A tyrosine at the end of a helix marks this site, amid hydrophobic side chains and many lysines. The target is a bacterial DUF5678 domain-containing protein, and the binder is a nanobody.

Target: MYKTKFSNDEYFRKNFTELVNKYGGLWIAIAGGKKVMVGPKHMLSEMFKKARKKFPGDTPLISPIPKKEEIQCIL

Starting nanobody: QVQLVESGGGLVQAGGSLRLSCAASGFTSSIFMEWWYRQAPGKEREWVAAILVENGRTWYADSVKGRFTISRDNAKNTVYLQMNSLKPEDTAVYYCNVDVDSDDDDFKDYWGQGTQVTVSA

Co-folded model of the target and the binder:
């Protein structure tokens, strides 16, 4: 049976509420279907490097994590 | 096994200072990042400050920037939060939290009991 590819987008969607609650206003790097690092916008290159080092065969997902009030404005 | 112990909280007048400590023990994986969170009565827990262990870089929530300083003593596995110019809205239970550099557990949360900080007008 074929093994399904890991989805970084799926990780973000499944954990969205927890990420907002814990890290609202920061950014996340996801690779290998896992959280690699959370940090501010000015550390994105370091976050990307860590994700590439930990999961060299995967393209990291880098995403902002909204604050709760930003979610209400979007909706 | 794994323990995080916060201390240094107390009652202080507005404008005053406190230094919180968080001693970490029992970790087999390298601690990657350390955080301070706080939770005011009736509110959700929120991050306040963070430090990246490998290079000592720090960042802060806007509400505390310029007043609070996170620092780490690597030899003692202890992180500190120096809180200056305290305001009544800083009243909360303060928690430390760690991220470890492990292959296994992305969301394994290690929390202490917290330390109460009360800032009177």
């Amino acid at each position: 049976m074929y093994k399904t590819k890991f989805s970084n987008d799926e990780y973000f969607r499944k954990n969205f509420t927890e990420l907002v609650n814990k890290y609202g206003g920061l950014w996340i790097a996801i690779a290998g279907g896992k959280k690699v690092m959370v940090g501010p916008k000015h550390m994105l290159s370091e976050m990307f490097k860590k994700a590439r080092k930990k999961f060299p065969g995967d393209t990291p997902l880098i995403s902002p994590i909204p604050k709760k009030e930003e979610i209400q404005c979007i909706l | 096994q794994v323990q995080l112990v916060e201390s240094g909280g107390g009652l202080v007048q507005a404008g005053g200072s406190l230094r919180l400590s968080c001693a970490a023990s029992g970790f087999t994986s390298s601690i990657f990042m350390e955080w301070w969170y706080r939770q005011a009565p009736g509110k959700e827990r929120e991050w306040v400050a963070a430090i990246l262990v490998e290079n000592g870089r720090t960042w802060y929530a806007d509400s505390v920037k310029g007043r609070f300083t996170i620092s780490r003593d690597n030899a003692k596995n202890t992180v500190y939060l120096q809180m200056n110019s305290l305001k009544p809205e800083d009243t909360a239970v303060y928690y430390c939290n760690v991220d470890v550099d492990s292959d296994d557990d992305d969301f394994k949360d290690y929390w202490g009991q917290g330390t109460q900080v009360t800032v009177s007008a």

All structures and binding outcomes here are computed, with no experiment behind them. Numbering runs sequentially along each chain, without an antibody scheme.

Initially, nanobody Trp35 and Trp47 rest against target Tyr23 and Leu26, Trp59 covers target Gly39, Pro40 and Met43, and CDR3 aspartates pair with target lysines. Each variant changes the reference, the best nanobody so far, and replaces it only if predicted to bind better.

## Variant 1

Problem: What does N97E in CDR3 do?

Solution: Predicted affinity falls. Asn97 only grazes target Lys22, whereas Glu97 forms a salt bridge with it. Stripping water from the new charge may cost more than the pairing returns.

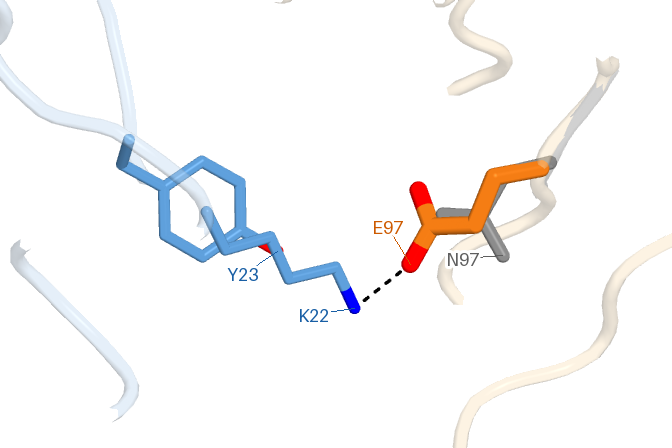
N97E beside target Lys22 and Tyr23, with the old side chain gray, the new orange and target residues blue. Dashes in these pictures mark polar contacts in a single prediction; the text follows the consensus of the predictions, so the two can differ.

## Variant 2

Problem: How does R57P/D103Y, in CDR2 and CDR3, fare?

Solution: It is predicted to bind better and becomes the reference. Pro57 still touches target Met43 but forfeits arginine's salt bridge to Glu46. Tyr103 keeps a backbone hydrogen bond to target Lys34 and adds packing against Lys54 and Phe55, while nanobody Phe107 leaves target Asn15 and Leu19. Proline's rigidity or the added packing could contribute.

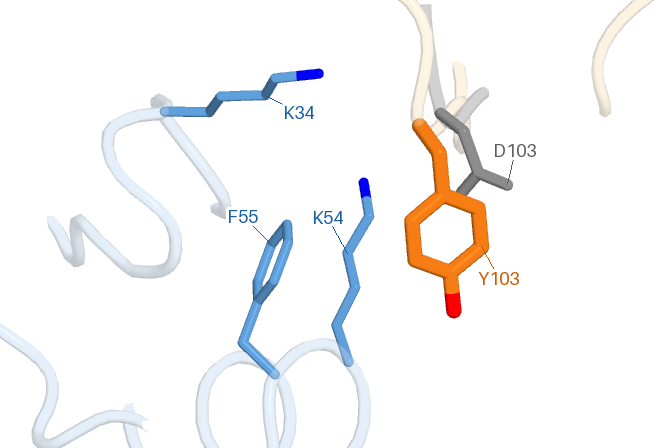
D103Y beside target Lys34, Lys54 and Phe55.

## Variant 3

Problem: What follows from F32L in CDR1?

Solution: Predicted affinity holds level. Leu32 retains target Lys50, but both it and nanobody Met33 lose target Met37. A new hydrogen bond from nanobody Asp99 to target Tyr23 may compensate.

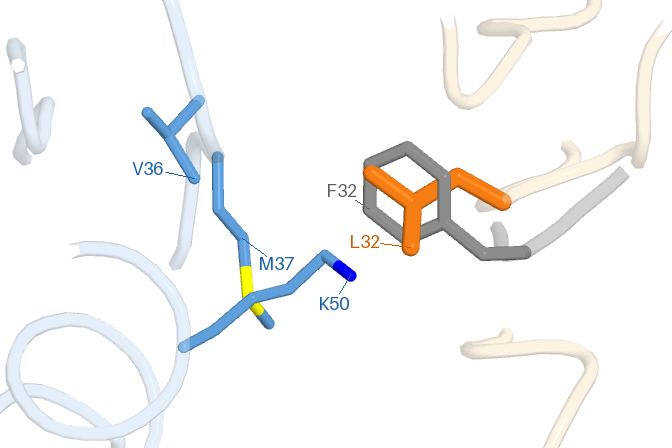
F32L beside target Val36, Met37 and Lys50.

## Variant 4

Problem: How does L52T/F107I, in CDR2 and CDR3, compare?

Solution: The calculation disfavors it. Leu52 lies against target Met37, whereas the smaller, polar Thr52 merely brushes target Met43. Ile107 loses phenylalanine's faint contacts with target Tyr11 and Lys35. Either loss could matter.

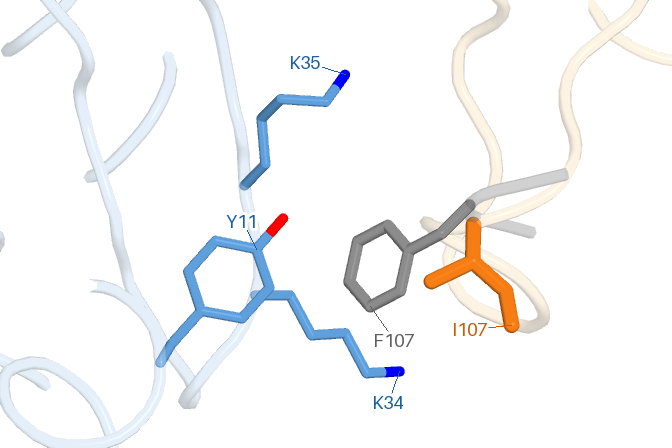
F107I beside target Tyr11, Lys34 and Lys35.

## Variant 5

Problem: What happens with L52F/Y103S?

Solution: Predicted affinity falls steeply. Phe52 reaches target Met43 as well as Met37, but Ser103 gives up the packing against target Lys54 and Phe55. Nanobody Met33 also loses target Met37, and Asp109 its bridge to target Lys22. These losses apparently outweigh new contacts from nanobody Asp106 to target Tyr11 and Lys35.

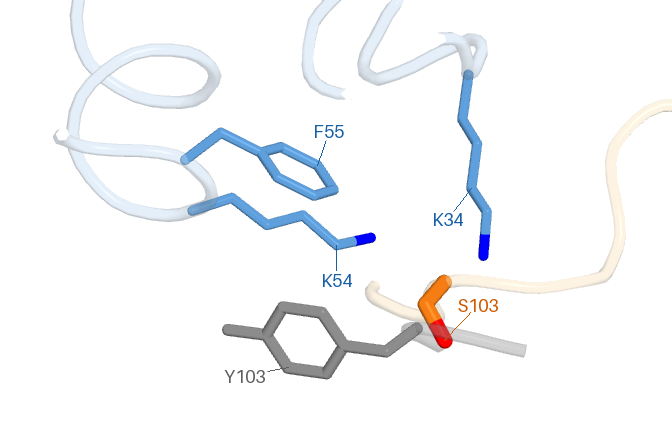
Y103S beside target Lys34, Lys54 and Phe55.

## Variant 6

Problem: What does D104T/F107D do in CDR3?

Solution: It is computed to be neutral. Thr104 turns a glancing contact with target Lys34 into a backbone hydrogen bond, and Asp107 makes no lasting contact. The discarded phenylalanine probably contributes little.

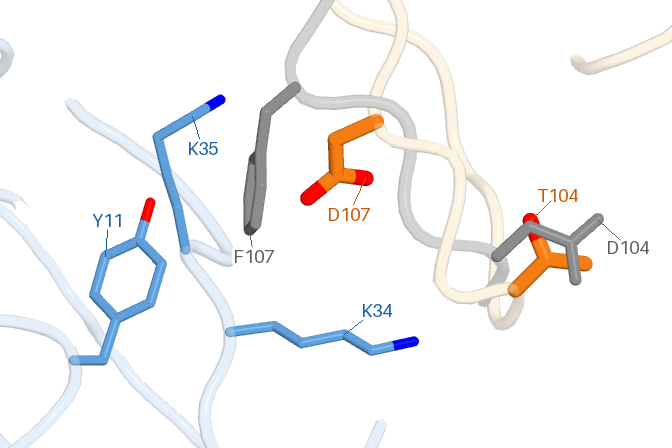
D104T/F107D beside target Tyr11, Lys34 and Lys35.

## Variant 7

Problem: How does L52Y fare?

Solution: Predicted binding is about the same. Tyr52 keeps target Met37, reaches Met43 and hydrogen-bonds to Glu46. The contacts do not explain why this brings no gain.

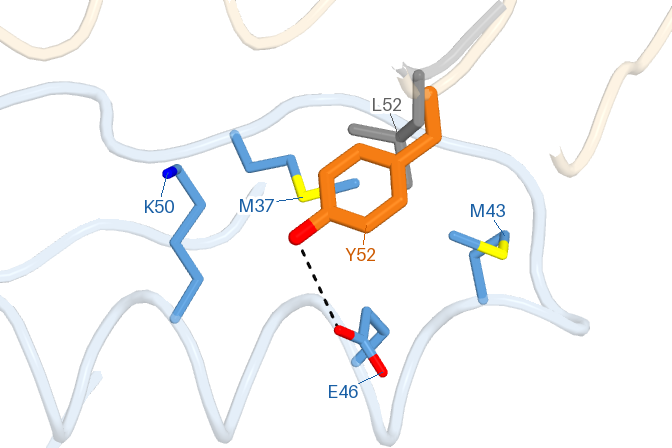
L52Y among target Met37, Met43, Glu46 and Lys50.

## Variant 8

Problem: What comes of L52I/D101N/F107N?

Solution: By the model, it is less likely to bind. Ile52 preserves contact with target Met37, and Asn107 sheds only marginal contacts. Neutral Asn101 cannot keep aspartate's salt bridge to target Lys50, a plausible cause that is not tested alone.

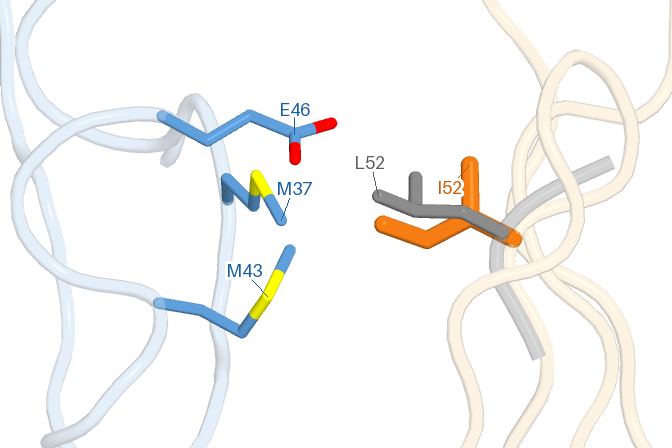
L52I beside target Met37, Met43 and Glu46.

## Variant 9

Problem: How does M33V/L52V/F107Y, spanning all three CDRs, compare?

Solution: Predicted affinity rises, making this the reference. Both valines give up firm packing against target Met37, and Tyr107 only skims target Lys22, but nanobody Asp99 gains a hydrogen bond to target Tyr23. Smaller side chains may let the interface settle differently, though no single change can be credited.

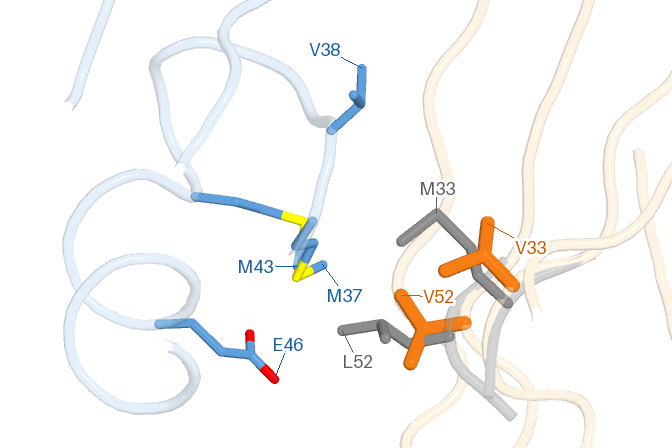
M33V/L52V beside target Met37, Val38, Met43 and Glu46.

## Variant 10

Problem: What does the reversion P57R/Y103D do?

Solution: The calculation has no clear preference. Arg57 regains its bridge to target Glu46, and Asp103 replaces ring packing with bridges to target Lys34 and Lys54. In this background, charge pairing seems a fair substitute.

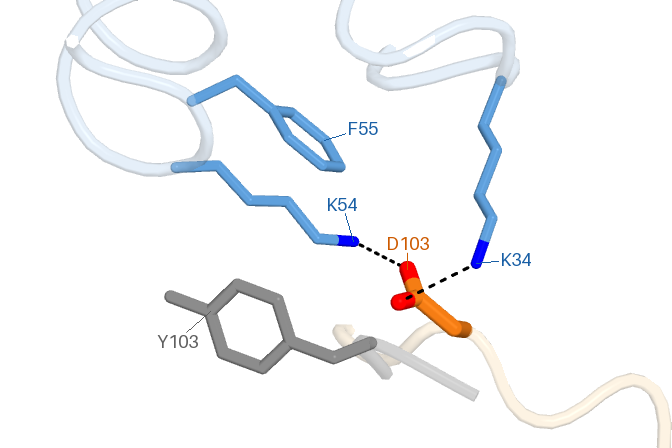
Y103D beside target Lys34, Lys54 and Phe55.

## Variant 11

Problem: What follows from S102D in CDR3?

Solution: Predicted affinity hardly moves. Asp102 loses serine's backbone hydrogen bond to target Lys54, perhaps offset by nanobody Tyr103 settling against target Lys34.

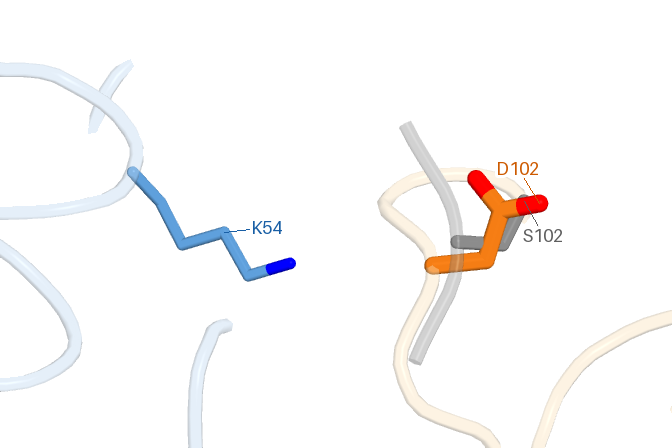
S102D beside target Lys54.

## Variant 12

Problem: How does W59L/N97Y fare?

Solution: It is far less likely to bind, by the model, which finds no reliable pose. In the reference, Trp59 spans target Leu26, Gly39, Pro40 and Met43, and Asn97 hydrogen-bonds to target Lys22. Leucine may be too small for the first role, or tyrosine too bulky for the second.

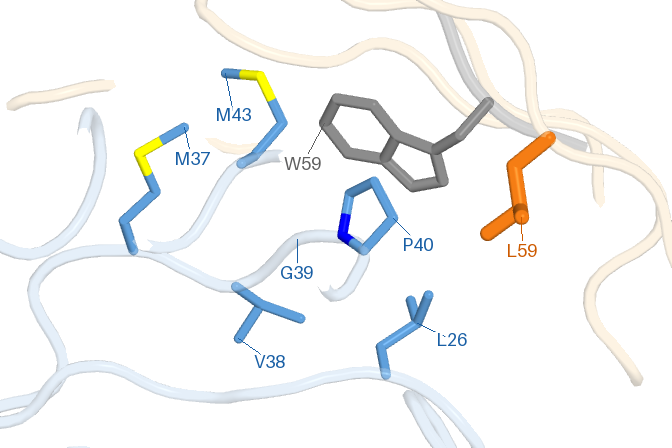
W59L near target Leu26, Gly39, Pro40 and Met43.

## Variant 13

Problem: What happens with W59Y/D101Y/D109E?

Solution: It is predicted to bind much worse, in a different pose. Tyr59 meets target Met43 and Glu46, abandoning the rest of tryptophan's patch. Tyr101 trades bridges to target Lys50 and Lys54 for a backbone hydrogen bond to the latter, while Glu109 still pairs with target Lys22. Lost packing and lost charge may both count.

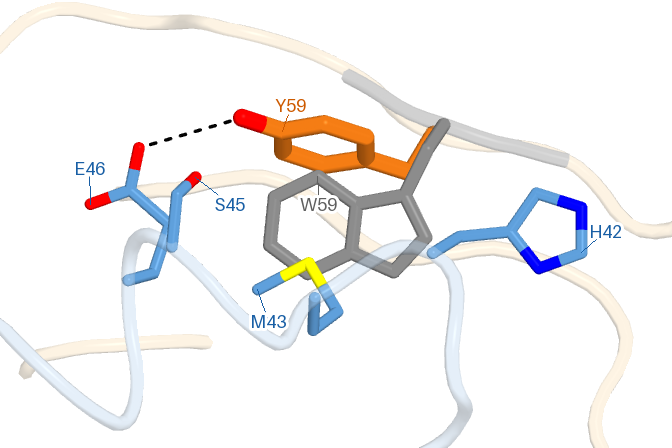
W59Y near target His42, Met43 and Glu46, with the old binder laid onto the new pose.

## Variant 14

Problem: How does F32W/Y107R compare?

Solution: The pair is computed to be unfavorable. Trp32 touches target Met37 and Lys50 just as phenylalanine does, and Arg107 finds no stable partner. The contacts explain little, though extra bulk or a positive charge near target lysines could hurt.

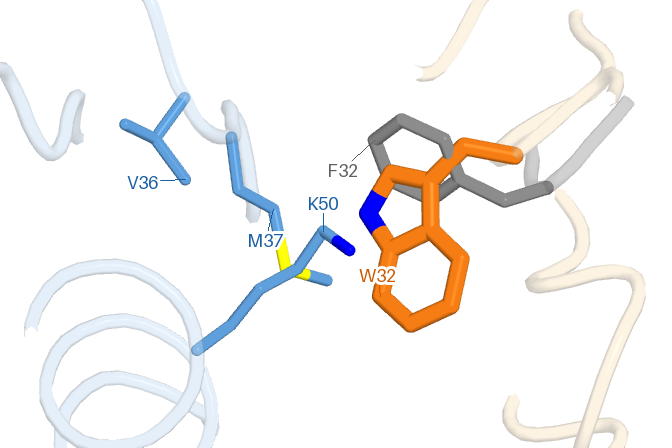
F32W beside target Val36, Met37 and Lys50.

## Variant 15

Problem: What does F32L do in the present reference?

Solution: The calculation favors it, and it is carried forward. This time Leu32 keeps both target Met37 and Lys50, and nanobody Asp99 gains packing against target Tyr23. The same change is neutral in variant 3, so its benefit appears to depend on the intervening M33V/L52V/F107Y.

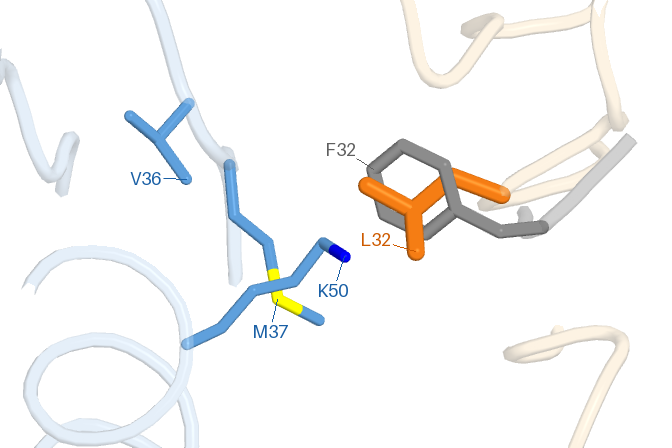
F32L beside target Val36, Met37 and Lys50.

## Variant 16

Problem: What comes of W35F in CDR1?

Solution: Predicted affinity falls sharply, and no trustworthy pose emerges. Trp35 nestles against target Tyr23, Leu26 and Val38. Phenylalanine is also aromatic, so this hydrophobic patch probably needs the indole's larger surface.

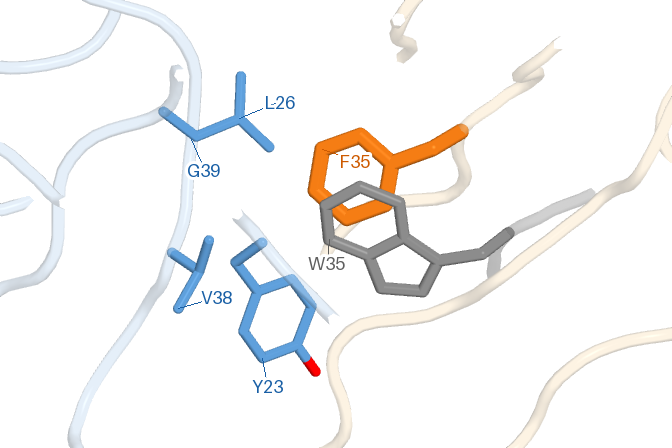
W35F near target Tyr23, Leu26 and Val38.

## Variant 17

Problem: How does V52A/N55D/Y103F fare?

Solution: It is strongly disfavored by the calculation. Ala52 nearly loses valine's contact with target Met43, and Asp55 in CDR2 puts a negative charge near target Glu46. Phe103 retains tyrosine's contacts, so repulsion and lost packing are likelier causes, though neither is isolated.

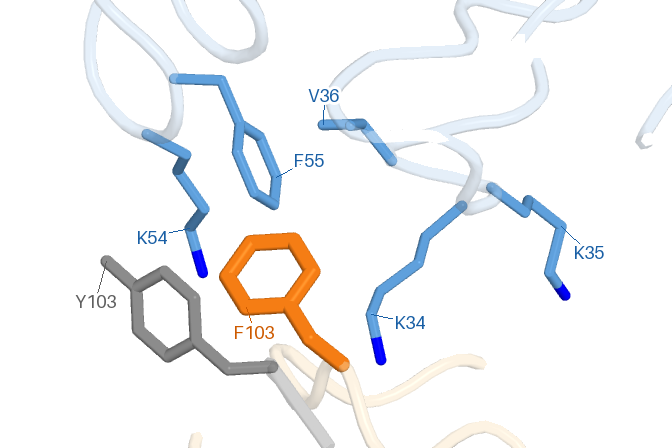
Y103F beside target Lys34, Lys54 and Phe55.

## Variant 18

Problem: What does Y103D do alone?

Solution: Predicted binding is essentially unchanged. Asp103 keeps the backbone hydrogen bond to target Lys34 and swaps packing against target Lys54 and Phe55 for a salt bridge to Lys54. Lysine's hydrocarbon stem and charged tip may explain why either partner serves.

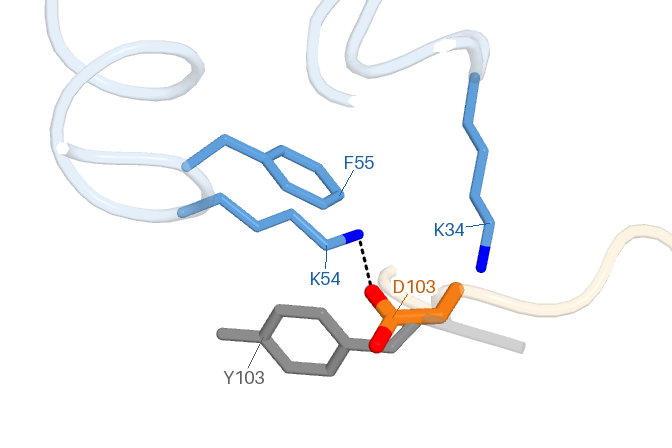
Y103D beside target Lys34, Lys54 and Phe55.

## What the predictions favor

The best design is variant 15, which carries F32L/M33V/L52V/R57P/D103Y/F107Y and is predicted to bind far better than the start, with a confidently modelled interface.

Final nanobody: QVQLVESGGGLVQAGGSLRLSCAASGFTSSILVEWWYRQAPGKEREWVAAIVVENGPTWYADSVKGRFTISRDNAKNTVYLQMNSLKPEDTAVYYCNVDVDSYDDDYKDYWGQGTQVTVSA

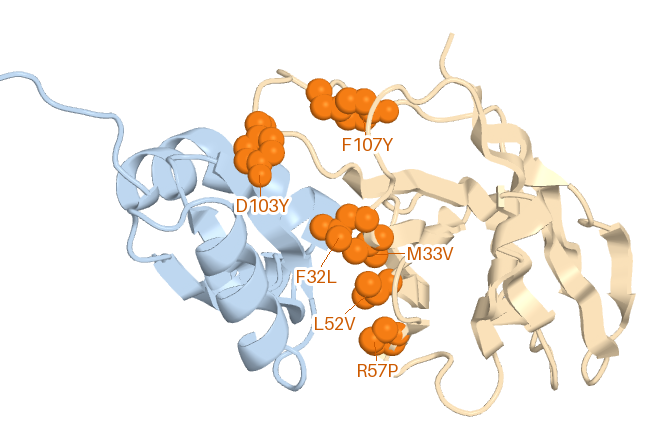
The final complex, with the target pale blue, the binder pale orange and side chains that differ from the start as orange spheres.

The predictions favor large aromatics over the target's hydrophobic patch around Tyr23 and Leu26. The case is clearest for nanobody Trp35; Trp59 is changed only alongside other positions, and Trp47 is untested. Around this core, nanobody Asp99, Asp101 and Asp109 pair with target lysines, while neutral Asn97 is preferred to glutamate.

The best combination has modest hydrophobic side chains near the target's methionines: nanobody Leu32, Val52 and Pro57. Nanobody position 103 accepts tyrosine or aspartate, and 107 makes little contact. The predictions argue against shrinking the core tryptophans and, less certainly, against neutralizing Asp101, putting serine at 103 or placing an acid beside target Glu46.